An antibody Fv against a PIN domain-containing protein from Bacteroidota

The surface this antibody covers is mostly helical. It mixes aromatic and aliphatic side chains with glutamates, lysines and small polar residues, and both VH and VL reach it. The target is a PIN domain-containing protein from Bacteroidota, possibly just one domain of it. All structures and outcomes here are computed, so each effect on binding is a plausible estimate that no experiment has tested.

Target sequence: MLYQVIIVVDTNIIFSGVLNPNGRISDLLLNSFQSFDFYAPTFILEELKKHRGKLLQISKLEEHELDFIQGVIIKKVKLIDIENISSKIWEKSLNLVHDVDEFDAPFIALSLQLKSPLWTGDKKLIRGLNKKGFNLVLDTKTISKMR

Starting design: VH: EVQLQQSGPELVQPGASVKISCKTSGYLLYYFKMHWVKQSHGKSLEWIGGISPVYDETSYKQSFKDKATLTVDKSSSTAYMELNSLTSEDSAVYYCATLRLLYWGQGTLVTVSA VL: DILLTQSPAILSVSPGERVSFSCRASQSVSNRLHWFQQRINGSPRLLIEYASELASGIPSRFSGSGSGTDFTLTINSVESEDIADYYCQQDYNTPWTFGSGTKLEIK

Backbone model:
């Protein structure tokens, strides 16, 4: 494939990649450079830092192992400061997610800004937005088929 | 619709302190810097500073560094600005605003009387 | 600190006229110049962001232009509801700063 498809990733996709380094999500994040160009909001770094204790507990990794895995995965993701997204796009994002999950607004805003799909495991979000005619929210099965 | 709800007007004596609240949605307060702006009667708008809960960062205009203290209570989705050692020059309307000044509170009038 | 100089201080026009507001920055702010409207007893309202981008819900009679140091807000046909103070604001550098404002009056 000569051109990469831009894919926005949410917090839980990043967490899943870190938590299961040999899983499907980690494989997609690490080994899809010919197919996908991954993007996320910069605050993902603070989310990883904030949940470090939980990530260590669940993964059962040593601290240096967690740091290595996080580093490798984050290198595959381009980070965007969402405060630079225009007011028009923010209003559209908020209108889409207001009655679904307002905490997903930043990821939807970035997806709208980049005119590109959001990769999420949140089936409630996918169903809620599909009902509104917004179909640029894709699950892991679909992302796998697109590679 | 996004709303930033500020606390009501304050009439205070010189030397006192006042703490102004600004309540909004939890996701706005978490993801975005909350800014505070002063508008004295007959004067332009003046940026005081901003606080970013997600990055745990606070910044102030130099002239407000010893005057204002910005805090956030995530559990109540409320931002605060405390002004200390009030003088008549602190009498103004104070606004909170977020999303790079897209959304504004209604303003809080602070009057410092002799 | 980046000084924003607005001119004129007062514009007095008839309904339907075209008006322009000027804002000059003391140094380049790239396209990080934004325009606000403030009606009497109201909060500031974003009109134009990034020099020329119309904000959500703002009538198309408003437009912005410029980059670097010289910026213009234009209302192509003034309406009575446009009576307000107008401010430019930069977020290129901290501290963020506002212009002194231009008052729009309708005859």
């Amino acid at each position: 494939m000569l051109y990469q498809v831009i894919i926005v990733v949410d917090t839980n996709i990043i967490f899943s990649g870190v938590l299961n380094p040999n899983g499907r999500i980690s494989d997609l994040l690490l080994n899809s450079f010919q197919s996908f160009d991954f993007y996320a909001p910069t605050f993902i770094l603070e989310e990883l830092k904030k949940h470090r204790g939980k990530l260590l507990q669940i993964s059962k990794l040593e601290e240096h192992e967690l740091d290595f895995i996080q580093g490798v995965i984050i290198k595959k993701v381009k980070l965007i400061d969402i405060e630079n997204i225009s007011s028009k796009i923010w209003e559209k994002s908020l209108n889409l997610v207001h009655d679904v999950d307002e905490f997903d607004a930043p990821f939807i805003a970035l997806s709208l800004q980049l005119k590109s799909p959001l990769w999420t495991g949140d089936k409630k979000l996918i169903r809620g937005l599909n009902k509104k005619g917004f179909n640029l929210v894709l699950d892991t099965k679909t992302i796998s088929k697109m590679r | 619709e996004v709303q930033l709800q500020q606390s009501g007007p304050e009439l205070v004596q010189p030397g006192a302190s006042v703490k102004i609240s600004c309540k909004t949605s939890g996701y706005l307060l978490y993801y975005f810097k909350m800014h505070w702006v002063k508008q004295s009667h007959g004067k332009s708008l003046e940026w005081i500073g901003g606080i970013s809960p997600v990055y745990d960062e606070t910044s102030y205009k130099q002239s407000f560094k010893d005057k204002a203290t910005l805090t956030v209570d995530k559990s109540s989705s409320t931002a605060y600005m405390e002004l200390n050692s009030l003088t008549s020059e602190d009498s103004a309307v104070y606004y909170c605003a977020t999303l790079r000044l897209l959304y504004w509170g209604q303003g809080t009038l602070v009057t410092v009387s002799a | 600190d980046i000084l924003l100089t607005q001119s004129p201080a007062i514009l007095s026009v008839s309904p339907g006229e075209r008006v322009s507001f000027s804002c000059r920055a003391s140094q380049s702010v790239s396209n990080r110049l934004h325009w606000f409207q403030q009606r009497i007893n109201g909060s500031p309202r974003l009109l134009i962001e990034y020099a020329s981008e119309l904000a959500s819900g703002i009538p198309s009679r408003f437009s912005g232009s410029g980059s670097g140091t010289d910026f213009t807000l234009t209302i192509n046909s003034v309406e009575s509801e446009d009576i307000a103070d107008y401010y430019c604001q930069q977020d290129y550098n901290t501290p963020w700063t506002f212009g002194s404002g231009t008052k729009l009056e309708i005859k």

Numbering runs sequentially along each chain. Binder residues are labelled VH or VL, and unlabelled residues belong to the target. Each round applies its swaps to the incumbent, the best design so far.

Round 1 tries VH Y30F/Y55F, and the predicted change in binding is a decrease. Each swap removes a hydroxyl and keeps the ring. VH Y30, in CDR-H1, hydrogen bonds to E47 and K50, whereas phenylalanine can only rest against E47 and F103. VH Y55, in CDR-H2, hydrogen bonds to the backbone of F43, and its replacement keeps just the packing on F43 and E46. A new bond from VL S56 to E91 does not make up the difference. At least one hydroxyl probably matters, but a pair of swaps cannot tell us which.

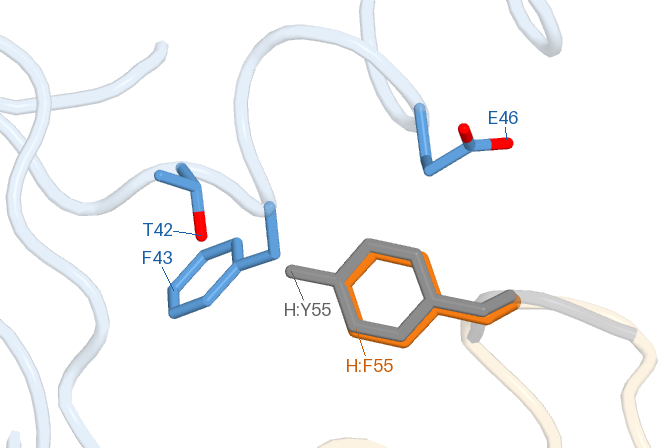
VH Y55F beside target T42, F43 and E46, with the old side chain in gray, the new one in orange and target residues in blue. In every panel, a dashed line is a polar contact in that particular model; a bond that most other predictions lack is treated as absent in the text.

Round 2 tries VH Y30R/V54L, and the modelled hold on the target is looser than the incumbent's. The arginine forms a salt bridge with E47 and lies against F103, but gives up the tyrosine's bond to K50, a fellow positive charge. In CDR-H2, VH V54 only grazes F43, E46 and E47. The longer leucine packs on F43 and E46, although its neighbor VH Y55 loses its own packing on F43.

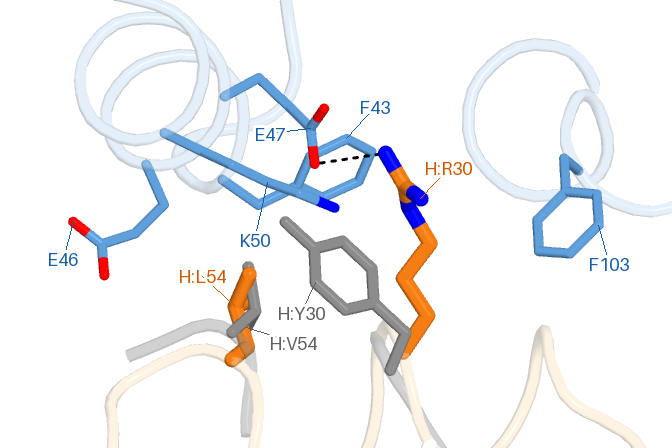
VH Y30R/V54L with target F43, E46, E47, K50 and F103.

In round 3, adding VH Y30R and VL R32F should make binding much weaker. The pair removes the tyrosine that bonds to E47 and K50, along with the CDR-L1 arginine that hydrogen bonds to N84. The variant cannot be placed reliably on the target, so there are no new contacts to read.

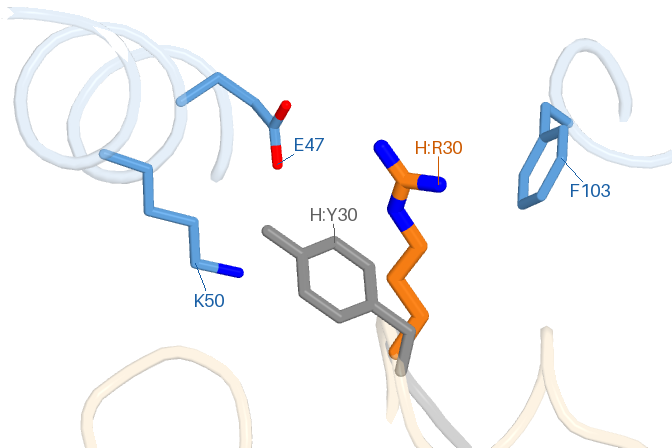
VH Y30R with target E47, K50 and F103.

In round 4, VH P53A makes predicted binding stronger. This CDR-H2 proline has no lasting contact with the target, while the alanine hydrogen bonds to K50 through its backbone. VL S56 also gains a bond to E91. Proline's ring restricts the backbone, so removing it may let the loop settle toward K50. This variant becomes the incumbent.

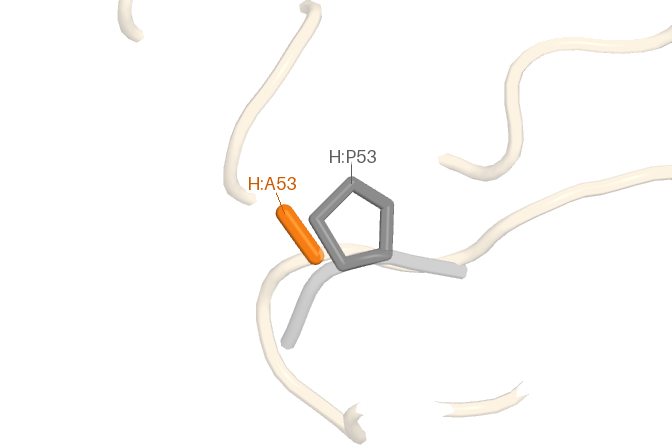
VH P53A, with no target residue near enough to be drawn.

Round 5 tests VH Y30R alone, and under it computed binding is far worse. The tyrosine's bonds to E47 and K50 give way to a complex with no dependable pose. This time the loss belongs to one position. A hydroxyl can both donate and accept hydrogen bonds, which suits a spot between an acid and a base. Arginine complements the glutamate but probably repels the lysine.

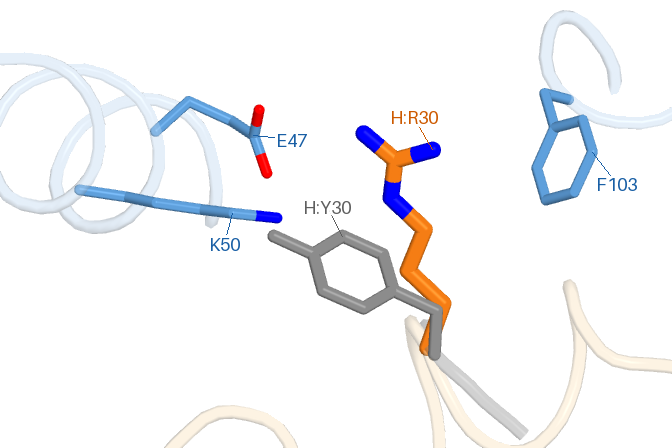
VH Y30R near target E47, K50 and F103.

Round 6 pairs VH F32Y with VL S56N, and the predicted change in binding is essentially none. VH F32, in CDR-H1, packs on W90, and tyrosine keeps that contact while reaching I82 and E83. In CDR-L2, asparagine preserves the serine's hydrogen bond to E91 and adds packing on K88 and E91. VL E49 also picks up contact with S86. The contacts do not explain why this extra touching brings no gain, and the incumbent stays.

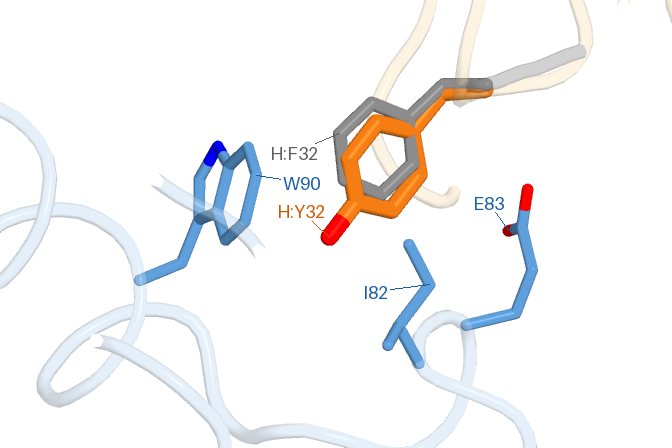
VH F32Y with target I82, E83 and W90.

Round 7 tries VH Y27F with VL E49Q, and the modelled grip is much looser than the incumbent's. VH Y27, in CDR-H1, packs on L94, E102 and F103. Phenylalanine merely brushes L94 and E102, while VH L28 takes up contact with E102 and F103. VL E49, a framework residue, packs on S87 and hydrogen bonds to its side chain and backbone. Glutamine keeps only the side-chain bond. A carboxylate is well suited to accepting bonds from a hydroxyl and a backbone NH together, so losing it may be costly, though the swaps are not separated.

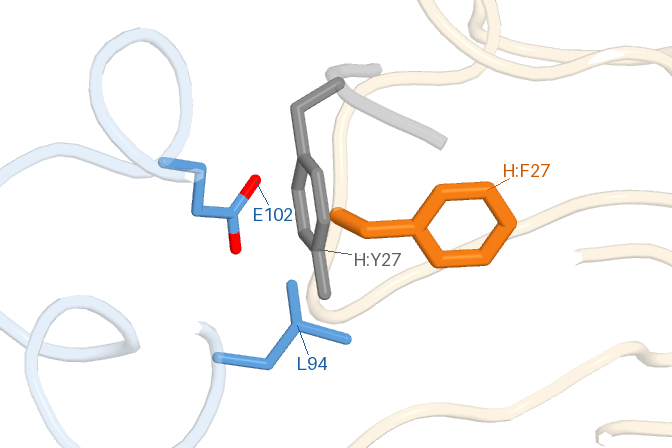
VH Y27F with target L94 and E102, the old binder laid onto the new pose.

In round 8, adding VH Y30E and VL Y50Q is expected to weaken binding greatly. VL Y50, in CDR-L2, only skims E83 and N84 in the incumbent, whereas VH Y30 bonds to E47 and K50. No trustworthy pose emerges for the variant. Glutamate may pose the reverse of arginine's problem, suiting K50 but repelling E47, though the VL swap could contribute too.

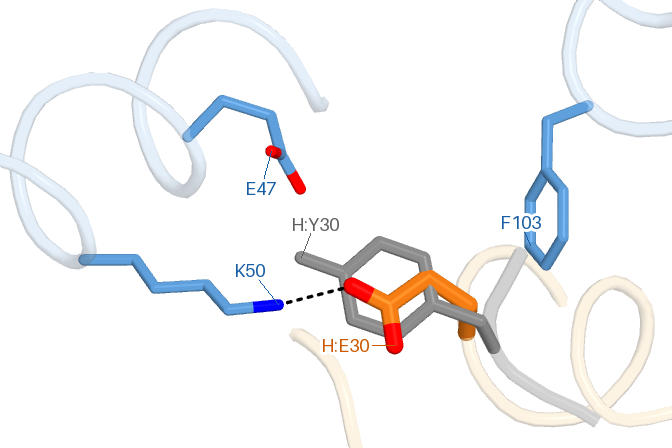
VH Y30E with target E47, K50 and F103.

Round 9 returns to VH Y30R/V54L, now alongside VH A53, and the pair makes predicted binding weaker. Arginine again trades the tyrosine's hydrogen bonds for a salt bridge to E47 and contact with F103. Leucine extends the valine's packing on F43 to E46. However, VH positions 53 and 54 lose their backbone bonds to K50, and VH Y55 loses its bond and packing with F43. The setback is smaller than with VH Y30R alone, which suggests that the leucine offsets some of the damage.

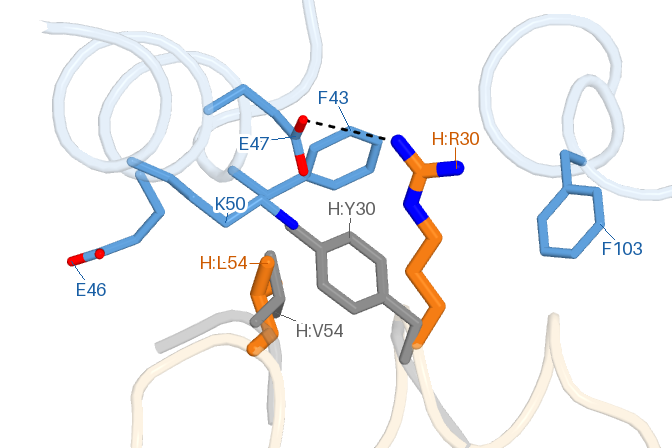
VH Y30R/V54L among target F43, E46, E47, K50 and F103.

Round 10 tries VH Y27V/V54L, under which computed binding is better. The leucine packs on F43 and E46, and this time its backbone keeps the bond to K50. The small valine at VH 27 gives up the tyrosine's packing and only grazes L94 and E102, while VH Y55 loses its bond to the F43 backbone. Neither the large ring nor that bond appears essential. Leucine covering the face of F43 is a plausible source of the gain, but the swaps share the credit and both enter the incumbent.

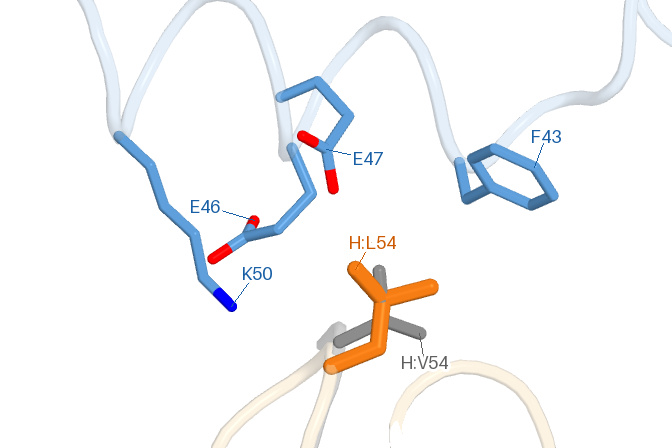
VH V54L with target F43, E46, E47 and K50.

For round 11, VH Y55D with VL A55S, the predicted change in binding is a decrease. VH Y55 packs on F43 and E46, whereas the short aspartate scarcely reaches E46 and brings a like charge toward it. In CDR-L2, alanine and serine sit equally lightly by S87 and K88, so the VH swap is the likelier cause. New contacts from VH V27 to F103 and VH Y103 to E91 do not compensate.

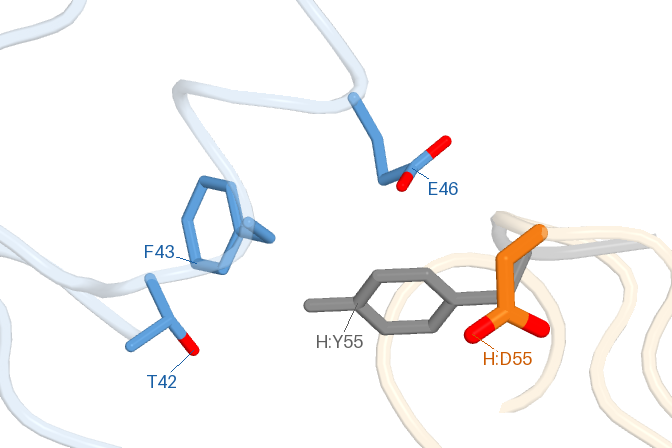
VH Y55D with target T42, F43 and E46.

Round 12 tries VH Y30L with VL Y50V, and the modelled hold is far looser than the incumbent's. Leucine has no polar group for E47 or K50 and makes only glancing contact with F103. VH L54 also loses its backbone bond to K50. The valine at VL 50 drops even the tyrosine's faint contact with E83 and N84. Hydrogen bonds appear from VH Y55 to T42 and VH Y103 to E91, but they seem a poor exchange.

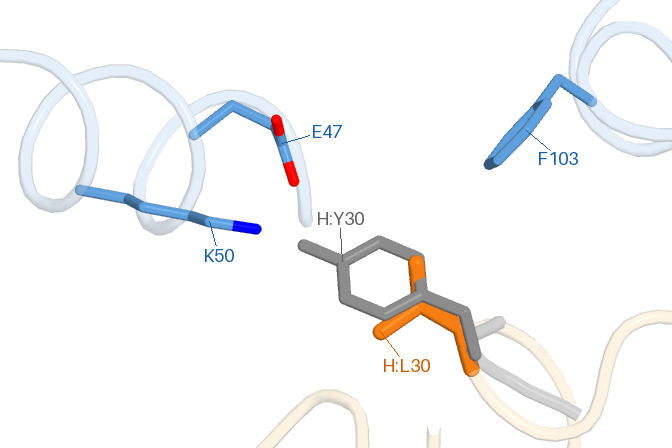
VH Y30L with target E47, K50 and F103.

In round 13, adding VL R32F alone should make binding weaker. The arginine hydrogen bonds to N84, while phenylalanine finds no stable contact. The position seems to need a long polar side chain that can reach the asparagine's amide. The incumbent is unchanged.

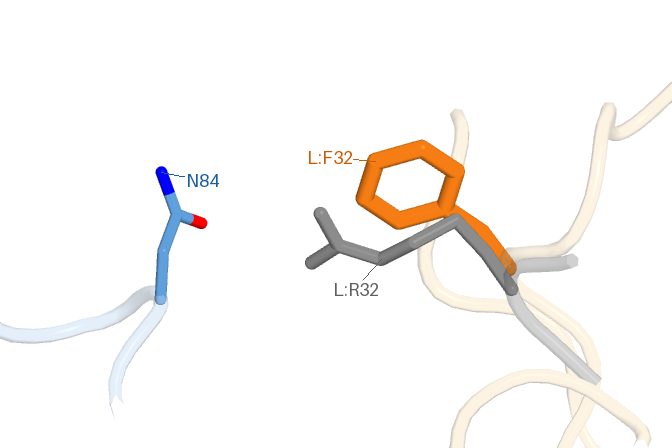
VL R32F with target N84.

In round 14, VH F32I with VL E49M makes predicted binding much weaker. Isoleucine replaces the ring that lies on W90, and methionine replaces the carboxylate that bonds to S87 and packs on S86 and S87. The variant's position on the target is too uncertain to interpret. Either loss could be responsible, though this echoes round 7, where VL E49 is also replaced.

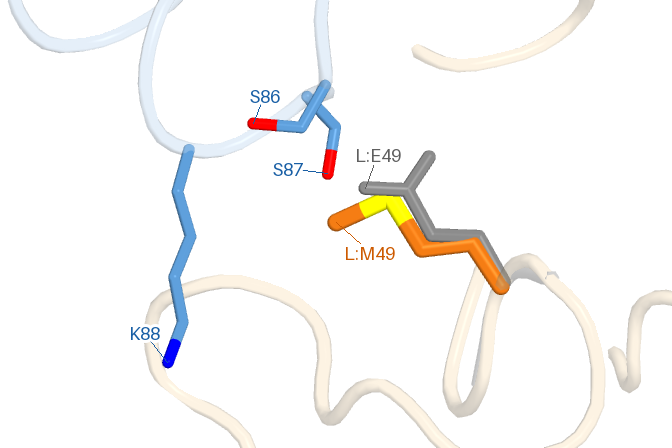
VL E49M with target S86, S87 and K88, the variant laid onto the earlier design's pose.

Round 15 combines VH L99N with VL Y50F, and computed binding is far better. In CDR-H3, the leucine packs on W90, while asparagine hardly meets it. Phenylalanine at VL 50 packs on N84, which the tyrosine only skims. Elsewhere, VH Y103 gains a hydrogen bond to W90, VH F32 packs on I82 and VH V27 packs on F103. The pair may let the surrounding loops seat more closely, but neither swap is tested alone. Both are kept.

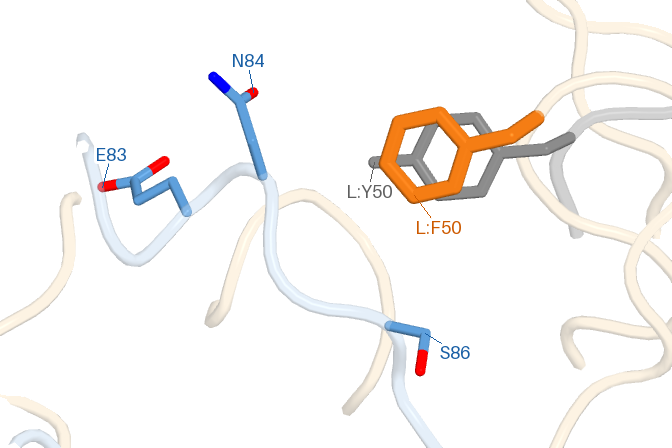
VL Y50F with target E83, N84 and S86.

This last variant is the best overall, carrying VH Y27V/P53A/V54L/L99N and VL Y50F. Its modelled interface is confident, and it is predicted to bind far better than the starting design.

Final design: VH: EVQLQQSGPELVQPGASVKISCKTSGVLLYYFKMHWVKQSHGKSLEWIGGISALYDETSYKQSFKDKATLTVDKSSSTAYMELNSLTSEDSAVYYCATNRLLYWGQGTLVTVSA VL: DILLTQSPAILSVSPGERVSFSCRASQSVSNRLHWFQQRINGSPRLLIEFASELASGIPSRFSGSGSGTDFTLTINSVESEDIADYYCQQDYNTPWTFGSGTKLEIK

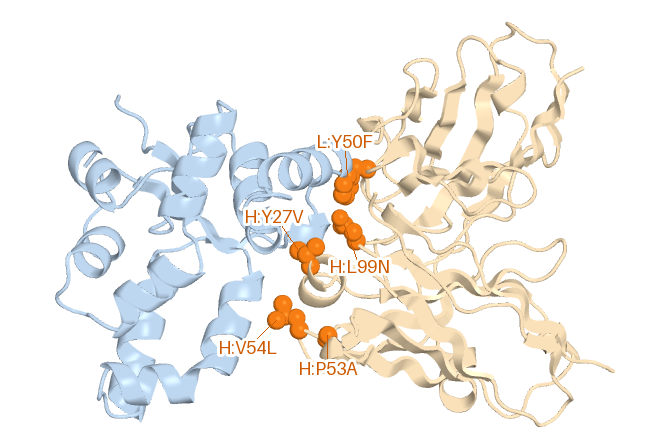
The whole final complex, with the target in pale blue, the binder in pale orange and side chains that differ from the start as orange spheres.

Above all, the predictions favor tyrosine at VH 30, with its hydroxyl serving both E47 and K50. Every variant that replaces it, whether with a charged or a nonpolar residue, fares worse. They also favor hydrophobic cover for F43 and the side of E46, supplied by VH L54 and Y55, with alanine in place of proline at VH 53. Around I82 and W90 they favor a ring at VH 32, either phenylalanine or tyrosine. On VL they favor a carboxylate at 49 for S87, with arginine at 32 and phenylalanine at 50 for N84, although only the arginine is tested in isolation.

The final model also relies on residues never swapped: VH Y31 against F43, I82, F103 and P106, VH R100 in a salt bridge with E83, and VH Y103 bonded to W90 and E91. Smaller side chains are tolerated at VH 27 and 99. The predictions argue against putting a charge between E47 and K50, placing an acid beside E46, or removing the polar partners of N84 and S87.